# An antibody against a YabP/YqfC family sporulation protein

A leucine on one of the target's strands sits in the middle of the site, touched by all three heavy-chain loops of the starting antibody Fv. The target is a YabP/YqfC family sporulation protein from Hominifimenecus microfluidus, or possibly one domain of it. All structures and binding effects described here are computed, not measured, and may be mistaken.

Target: MERNMQEWRCREELLLMEAPVVTLTGQYQMRIENYRFLRSLRENEIQVQGKRCRLTIAGECLMVNYYTGEAMKISGRICSLHYQEV

Starting design: VH: QVQLVQSGAEVKKPGASVKVSCKASGYRFTWYVINWVRQAPGQGLEWMGWIFSLAGKTNYAQKVQGRVTMTADTSTSTAYMDLRSLRSDDTAVYYCARNNEPYVENIKFYMGVWGQGTTVTVSS VL: DIVMTQTPLSLSVTPGQPASISCKSSQSLLNSEGITVLYWYLQKPGQPPQLLIYEVSNRFSGVPDRFSGSGSGTDFTLKISRVEAEDVGIYYCMQSLDKPLTFGQGTKVEIK

Backbone model:
């Protein structure tokens, strides 16, 4: 009974350690942490490479306000975020 | 309108350094790679390297590795190519050229917009 | 380094006649994304190079349709169906599969 809950908690901790962290402020600003690198830049689409995933941010007038080794900030009209296991 | 405007001609002695500037306008400067390409008199085109200013990422041709530094000032949208320990065979026209498309990791490196060129003459 | 070999190195053409330039690479230019990364540039007298053809066969914006590119693997061709006076200059092929990016030696096209 308790074994399945403990396995879930261990799995959750591993996923959190490896997963990008995305914070949205409305639909106009996004902060991304725990990524590997910026994969591609287009005016309507930004791709971010994580350890086990690729994030695709679609929108209009997208800008990268900063991009450091720790975090990036994207602004514009953000329409969708797609998570793809890779 | 996308433009790349380079600094003026330079005359240098062997052993000196030169820093060529490339002022960009009309686009999101940090989104595109800037390449540097040179052409010795009467010769073909030689790629020297590129810079992606958003990430501070550079790649240099092995032939100039150790003598070249490519930098950018994002506040002025200006790329720089600094070539040190000049030799007479560094005499060339130096071009900056922007990739045609926004940055994509490890693909689509080709140049759609070119600066006017900067003549660097190295003579003893 | 990937070697790009152009033939001929010089070409003298009567206006209105076709021209053909060959470019051979020392290895296949097909990348892992399925794109053949072969490009053609024209350098007119006294000017910087300008992009003509990207990814083998696609004309860049503003390039007349008398220019066409073809080829695959290691063998590529640029054709000008009817050479005009404004087409005079040096034509270069370029690969961007691997660094350093490399150009062919150039083909000088002139009007007789």
């Amino acid at each position: 009974m308790e074994r399945n809950m403990q396995e879930w908690r261990c799995r959750e901790e591993l996923l959190l350690m490896e997963a990008p962290v995305v914070t949205l402020t409305g639909q106009y600003q996004m902060r991304i942490e725990n990524y590997r690198f910026l994969r591609s830049l287009r005016e309507n689409e930004i791709q971010v490479q994580g350890k086990r995933c690729r994030l695709t941010i679609a929108g209009e007038c997208l800008m990268v306000n900063y991009y450091t080794g720790e975090a990036m900030k994207i602004s514009g009209r953000i329409c969708s975020l797609h998570y793809q296991e890779v | 309108q996308v433009q790349l405007v380079q600094s003026g001609a330079e005359v240098k002695k062997p052993g000196a350094s030169v820093k060529v500037s490339c002022k960009a306008s009309g686009y999101r400067f940090t989104w595109y790679v800037i390449n540097w390409v040179r052409q010795a008199p009467g010769q073909g085109l030689e790629w020297m390297g590129w810079i992606f200013s958003l990430a501070g990422k550079t790649n240099y041709a092995q032939k100039v590795q150790g003598r070249v530094t490519m930098t950018a000032d994002t506040s002025t949208s200006t790329a720089y190519m600094d070539l040190r320990s000049l030799r007479s065979d560094d005499t060339a026209v130096y071009y900056c050229a922007r990739n045609n498309e926004p940055y994509v990791e490890n693909i689509k490196f080709y140049m759609g917009v070119w600066g006017q060129g900067t003549t660097v003459t190295v003579s003893s | 380094d990937i070697v790009m070999t152009q033939t001929p190195l010089s070409l003298s053409v009567t206006p209105g006649q076709p021209a053909s330039i060959s470019c051979k690479s020392s290895q296949s230019l097909l990348n892992s994304e399925g794109i053949t990364v072969l490009y053609w540039y024209l350098q007119k007298p006294g000017q910087p190079p300008q992009l003509l053809i990207y990814e083998v066969s696609n004309r860049f914006s503003g390039v007349p349709d008398r220019f066409s590119g073809s080829g695959s693997g290691t063998d590529f061709t640029l054709k000008i169906s009817r050479v005009e006076a404004e087409d005079v200059g040096i034509y270069y092929c370029m690969q961007s599969l691997d660094k350093p990016l490399t150009f062919g030696q150039g083909t000088k096209v002139e009007i007789k």

Antibody residues carry H: or L: for the heavy or light chain and are numbered sequentially along each. Target residues have no prefix.

The central leucine is L41. CDR-H3 runs alongside it, making backbone hydrogen bonds from H:Y103 to L41 and from H:E105 to R39. CDR-H1 reaches R42, E43, L62 and M63, while CDR-H2 meets V64 and Y67. Salt bridges join H:E101 to R42 and L:E33 to R39. Each mutant is compared with the parent sequence, the best design up to that point.

## H:L54->Y

H:L54->Y is predicted to bind much more weakly. The parent's CDR-H2 leucine rests against V64 and Y67, whereas the mutant cannot be placed confidently on the target. A longer, rigid ring with a polar tip may fit this nonpolar patch poorly.

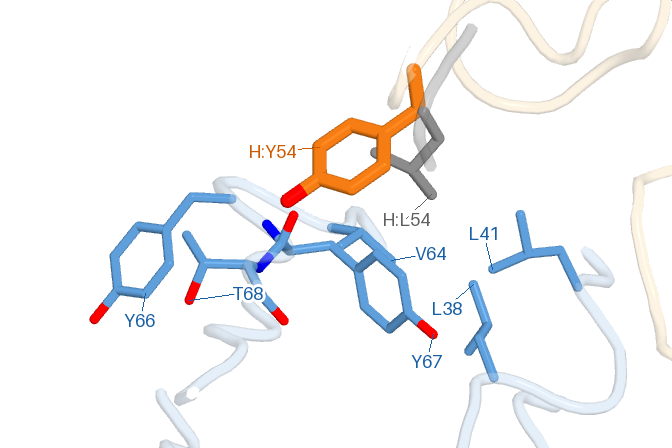
H:L54->Y overlaid on the parent pose near V64 and Y67, with the old side chain gray, the new one orange and target residues blue. Dashes in these pictures mark polar contacts in a single prediction; only those that persist from model to model count as bonds in the text.

## H:Y103->V + H:K108->N + L:V37->N

By the model, H:Y103->V + H:K108->N + L:V37->N is less likely to bind. H:Y103 hydrogen-bonds to L41 through its backbone, H:K108 lies near the like-charged R42, and L:V37 has no consistent target contact. Removing the lysine could ease repulsion, but no reliable pose emerges to show what outweighs this.

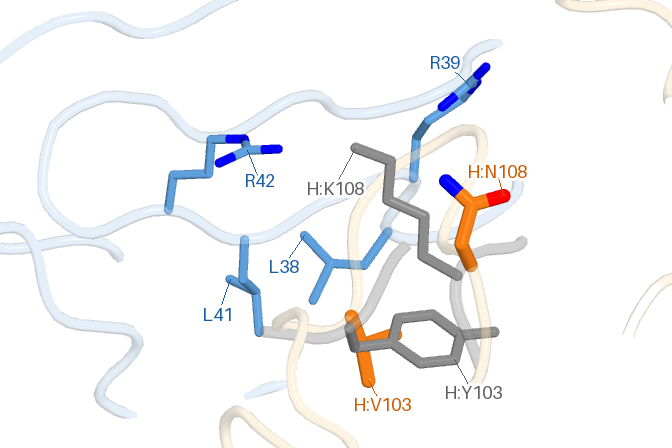
H:Y103->V and H:K108->N overlaid on the parent pose near L41 and R42.

## H:R28->N + H:L54->N + H:E105->G

The combination H:R28->N + H:L54->N + H:E105->G is predicted to be deleterious, and its pose is uncertain. It shortens the arginine that reaches the L62 backbone, puts a polar amide by V64 and Y67, and removes the side chain lying on F37 and R39. Any of these could be costly.

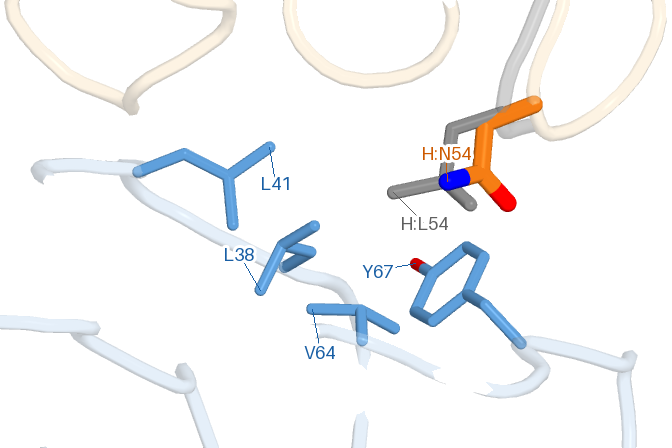
H:L54->N overlaid on the parent pose beside V64 and Y67.

## H:W31->F + H:V104->S

H:W31->F + H:V104->S is predicted to bind more tightly. The smaller CDR-H1 ring keeps L41, R42, E43 and M63 but gives up L62. Serine touches S40 as valine did, and may suit that polar neighbor better. H:K108 also no longer lies close to R42. The credit cannot be divided, and both substitutions enter the parent sequence.

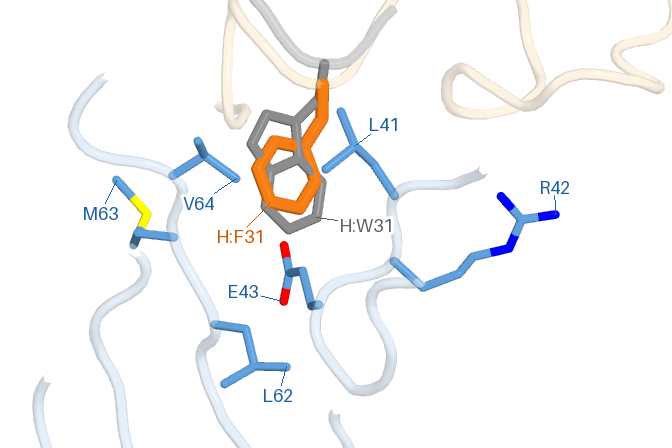
H:W31->F among L41, R42, E43, L62 and M63.

## H:L54->W + H:E105->V

Much weaker binding is predicted for H:L54->W + H:E105->V, which finds no dependable pose. Tryptophan brings another large ring to V64 and Y67, echoing the earlier tyrosine. Valine also adds branching next to the backbone that bonds to R39, so crowding at H:54 is only one possible cause.

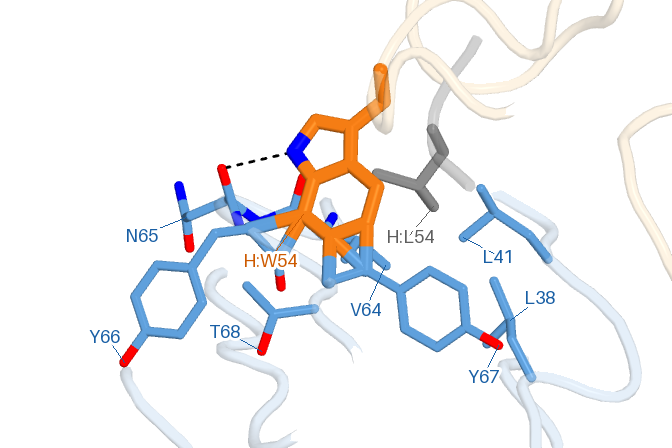
H:L54->W beside V64, Y66 and Y67.

## H:F31->Y + H:F52->N + H:S104->T

H:F31->Y + H:F52->N + H:S104->T is predicted to be strongly deleterious. Both parent phenylalanines contact L41, and the substitutions make its surroundings more polar while enlarging the side chain at S40. Poorer nonpolar packing is plausible, although the mutant's placement is too uncertain to confirm it.

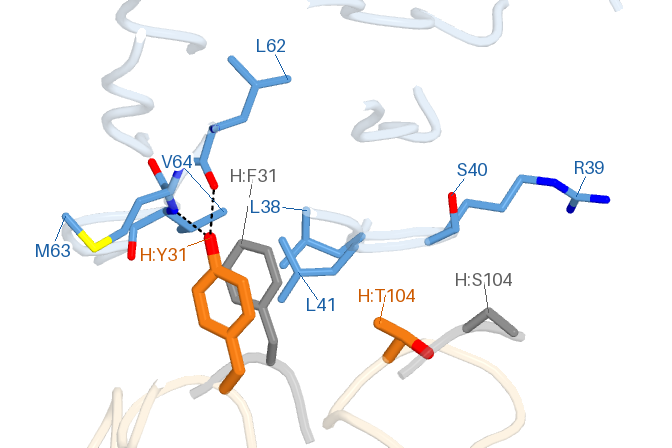
H:F31->Y and H:S104->T with S40, L41 and M63.

## H:F52->I + H:E105->D

The model makes H:F52->I + H:E105->D less likely to bind and gives it no firm pose. Isoleucine changes the shape presented to L41. Aspartate keeps the glutamate's charge but draws it toward the backbone, leaving less hydrocarbon to lie against F37.

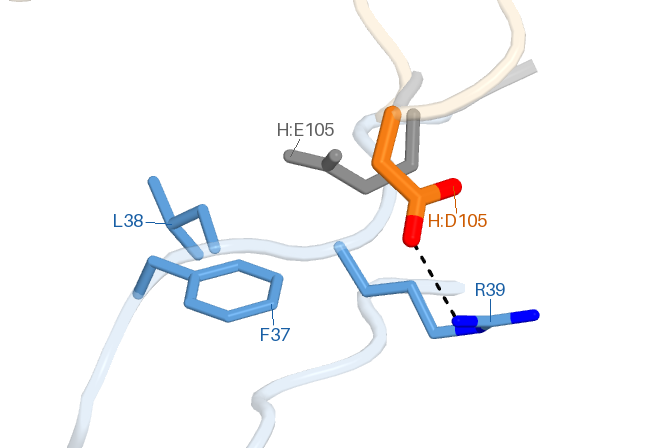
H:E105->D beside F37, L38 and R39.

## H:F31->D + L:V37->L

H:F31->D + L:V37->L is predicted to bind far more weakly, with no trustworthy pose. A small carboxylate replaces the ring that spans L41, R42, E43 and M63, near both nonpolar side chains and another acid. This seems the likelier cause, since L:V37 makes no regular contact with the target.

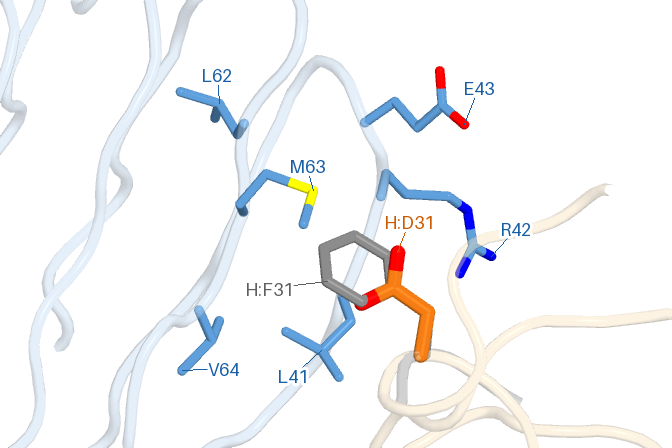
H:F31->D overlaid on the parent pose near L41, R42, E43 and M63.

## H:T30->I

H:T30->I is predicted to be beneficial. The CDR-H1 threonine only grazes L41 and V64, whereas isoleucine settles against M63 and V64. Trading a hydroxyl for more hydrocarbon probably completes the packing on this nonpolar patch. The isoleucine is carried forward.

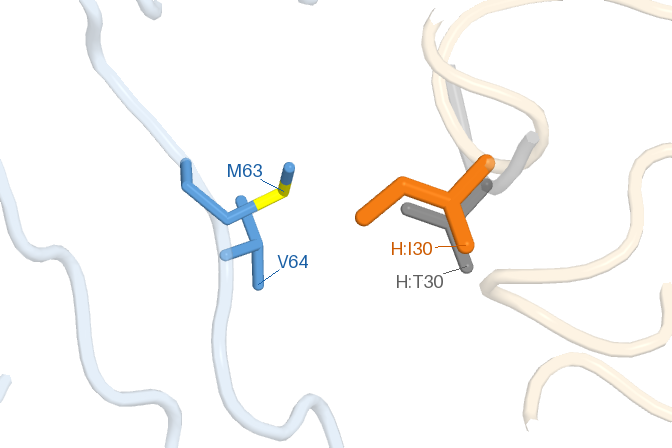
H:T30->I against M63 and V64.

## H:F52->V + H:P102->Y

For H:F52->V + H:P102->Y, the prediction is much weaker binding, and the complex is poorly defined. Valine has less reach than the ring now touching L38 and L41. Tyrosine adds considerable bulk where proline meets R42, just before the CDR-H3 backbone bond to L41. Either change might disturb the fit.

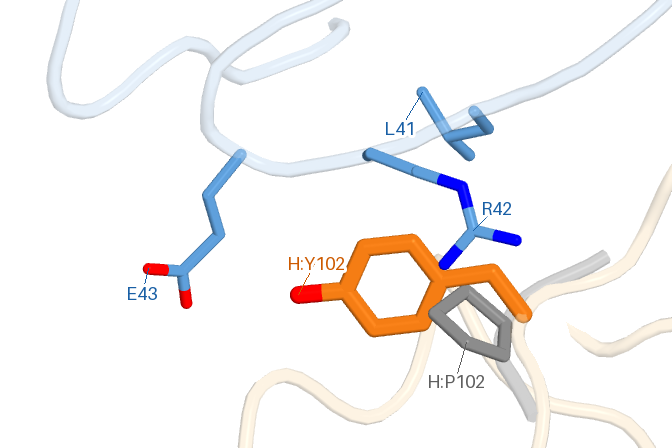
H:P102->Y overlaid on the parent pose near L41, R42 and E43.

## H:S104->T + H:E105->W

H:S104->T + H:E105->W is less likely to bind, by the model. Yet threonine still touches S40, and tryptophan keeps both the packing on F37 and R39 and the backbone bond to R39. The contacts do not explain the decline.

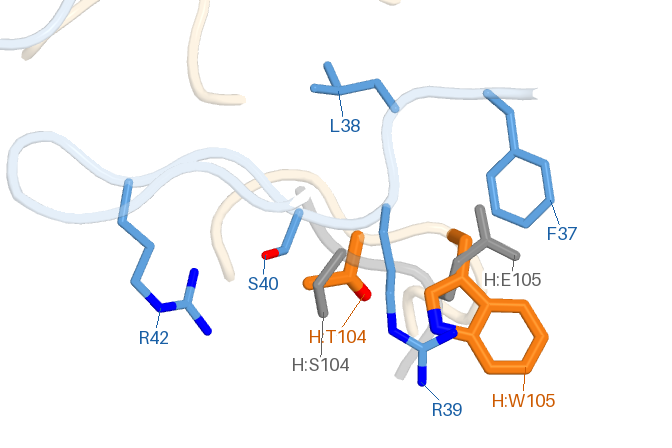
H:S104->T and H:E105->W alongside F37, R39 and S40.

## H:S104->L + H:E105->R

A strongly deleterious effect is predicted for H:S104->L + H:E105->R, and no clear pose is found. Leucine puts nonpolar bulk against S40, while arginine reverses the charge beside R39. Crowding and repulsion are both reasonable suspects.

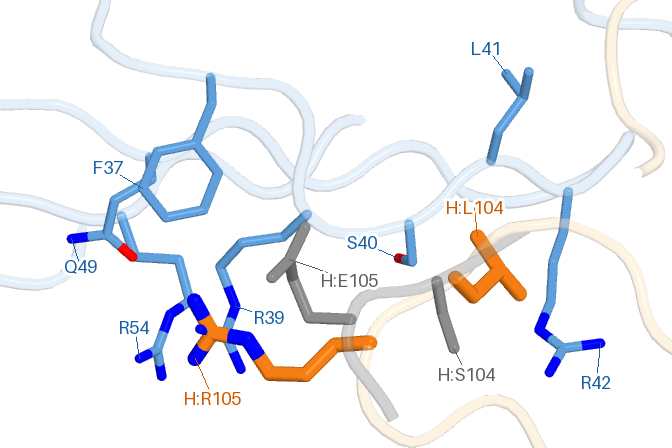
H:S104->L and H:E105->R overlaid on the parent pose near F37, R39, S40 and R42.

## H:P102->Q + H:Y103->F + H:E105->L

H:P102->Q + H:Y103->F + H:E105->L is predicted to be neutral. Glutamine takes over the contact with R42, leucine takes over those with F37 and R39, and phenylalanine adds packing on L38 and S40. Both backbone bonds survive, suggesting that the pairing needs neither the proline nor the acid. The parent sequence stays.

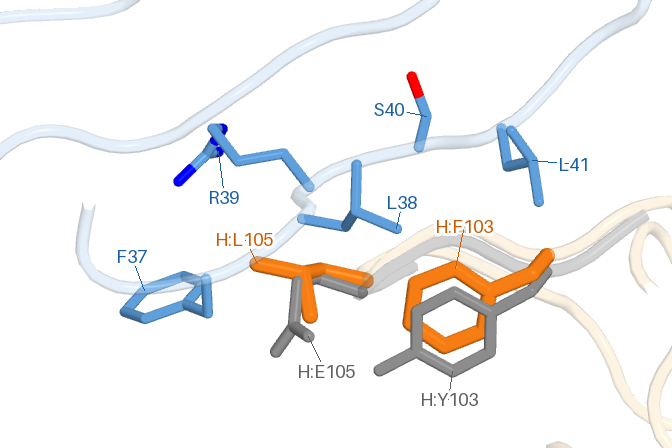
H:Y103->F and H:E105->L along the target stretch from F37 to L41.

## H:F52->R

H:F52->R is predicted to bind about as tightly as the parent sequence, and is not kept. Arginine merely brushes L38, L41 and Y67, giving up the ring's close fit on the two leucines. H:L54 and H:Y103 gain contact with L41, which may compensate.

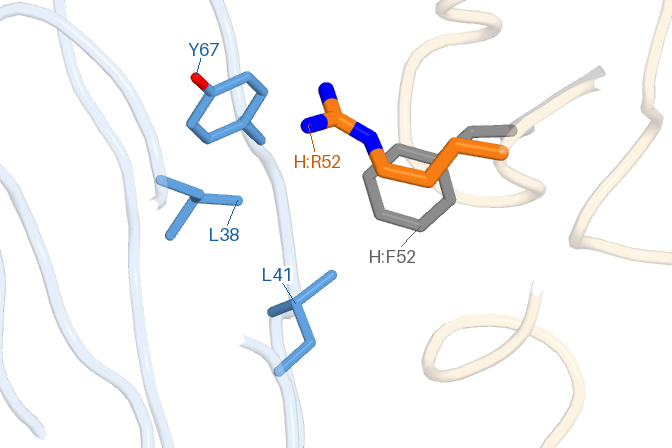
H:F52->R near L38, L41 and Y67.

## H:P102->Q + H:E105->L + L:V37->L

Tighter binding is predicted for H:P102->Q + H:E105->L + L:V37->L. Glutamine stays against R42 and adds a hydrogen bond to the E43 backbone, which proline cannot donate. H:L105 preserves the contacts with F37 and R39, and H:I30 gains L41. L:L37 still has no stable target contact.

Compared with the neutral mutant sharing these heavy-chain substitutions, this one keeps H:Y103 and changes L:V37, so either difference could matter. All three substitutions join the parent sequence.

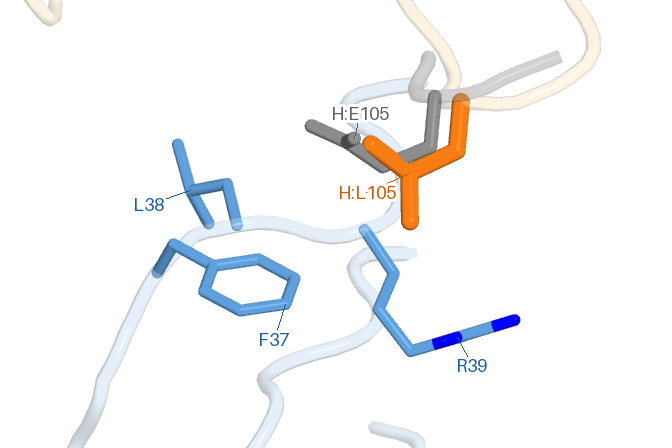
H:E105->L beside F37, L38 and R39.

## H:I30->T + H:Y103->D

By the model, H:I30->T + H:Y103->D is far less likely to bind, and its position on the target is unresolved. Threonine undoes the earlier favorable substitution, removing the isoleucine that lies on L41, M63 and V64. Aspartate adds a charge where the backbone pairs with L41, possibly compounding the loss.

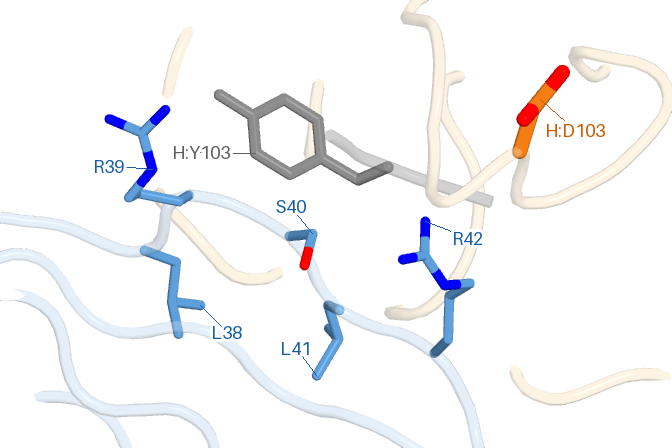
H:Y103->D overlaid on the parent pose near L38, S40 and L41.

## H:R28->K + H:F52->L

H:R28->K + H:F52->L is predicted to be beneficial. Lysine retains the packing on E43 and M63 and the salt bridge that arginine has by now formed with E43, but loses the bond to the L62 backbone. Leucine keeps L41 and releases L38.

Nearby, H:L54 and H:Y103 close onto L41 as H:I30 leaves it, and H:Q102 gains a further hydrogen bond to E43. This repacking may underlie the gain, though neither substitution is tested alone. Both are carried forward.

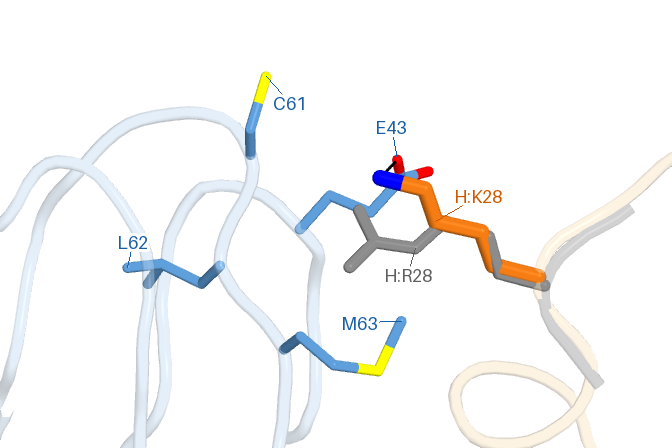
H:R28->K near E43, L62 and M63.

## H:L52->F + H:Y103->F

H:L52->F + H:Y103->F is predicted to bind more weakly. Both rings reach L38 as well as L41, H:F103 also touches S40, and the backbone bond persists. H:I30 regains L41, but H:L54 loses it, and a hydrogen bond from H:S104 to R42 disappears. The added packing apparently does not repay these losses.

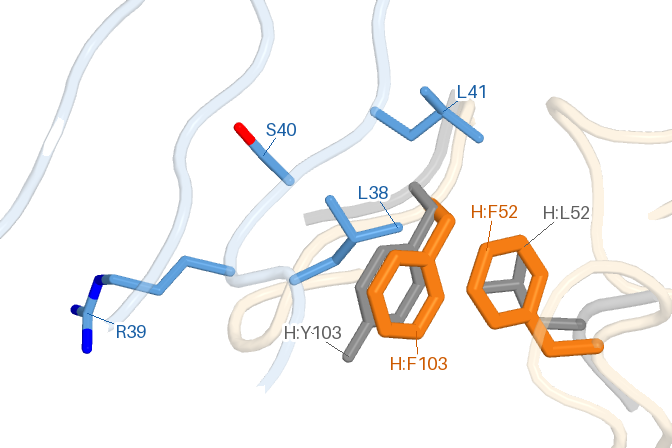
H:L52->F and H:Y103->F around L38, S40 and L41.

## What the target asks of a binder

The best design is the one reached with H:R28->K + H:F52->L. It also carries H:T30->I + H:W31->F + H:P102->Q + H:V104->S + H:E105->L + L:V37->L. It has a confidently modelled interface and is predicted to bind much more tightly than the starting design.

Final design: VH: QVQLVQSGAEVKKPGASVKVSCKASGYKFIFYVINWVRQAPGQGLEWMGWILSLAGKTNYAQKVQGRVTMTADTSTSTAYMDLRSLRSDDTAVYYCARNNEQYSLNIKFYMGVWGQGTTVTVSS VL: DIVMTQTPLSLSVTPGQPASISCKSSQSLLNSEGITLLYWYLQKPGQPPQLLIYEVSNRFSGVPDRFSGSGSGTDFTLKISRVEAEDVGIYYCMQSLDKPLTFGQGTKVEIK

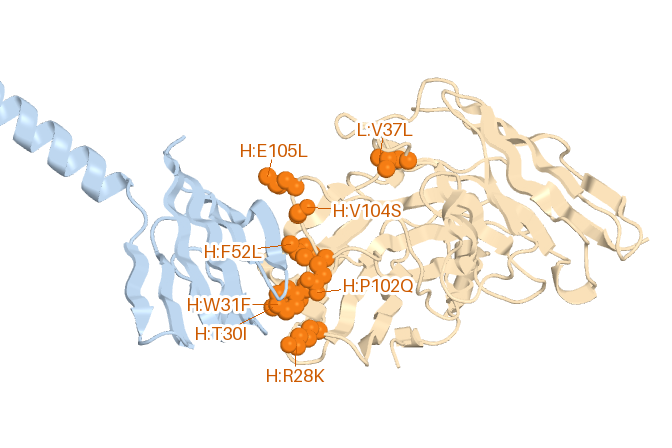
The final complex, with the target pale blue, the binder pale orange and side chains that differ from the start as orange spheres.

The predictions favor moderately sized nonpolar side chains over L41, M63, V64 and Y67: isoleucine at H:30, phenylalanine at H:31, and leucine at H:52 and H:54. Single substitutions support H:I30 and H:L54, while the other preferences rest on combinations. H:52 has some latitude, since arginine is neutral there.

In CDR-H3, they favor keeping the backbone bonds from H:Y103 to L41 and from H:105 to R39, where leucine serves without a charge. Polar groups suit the rim, with a small serine at H:104 by S40 and R42, and glutamine at H:102 and lysine at H:28 toward E43.

The model disfavors large rings at H:54. It also disfavors mutants containing aspartate at H:31 or H:103, larger residues at H:104, or arginine facing R39, although each comes with other substitutions. Extra contact with L38 brings no evident advantage, and the favored design instead gathers its side chains around L41.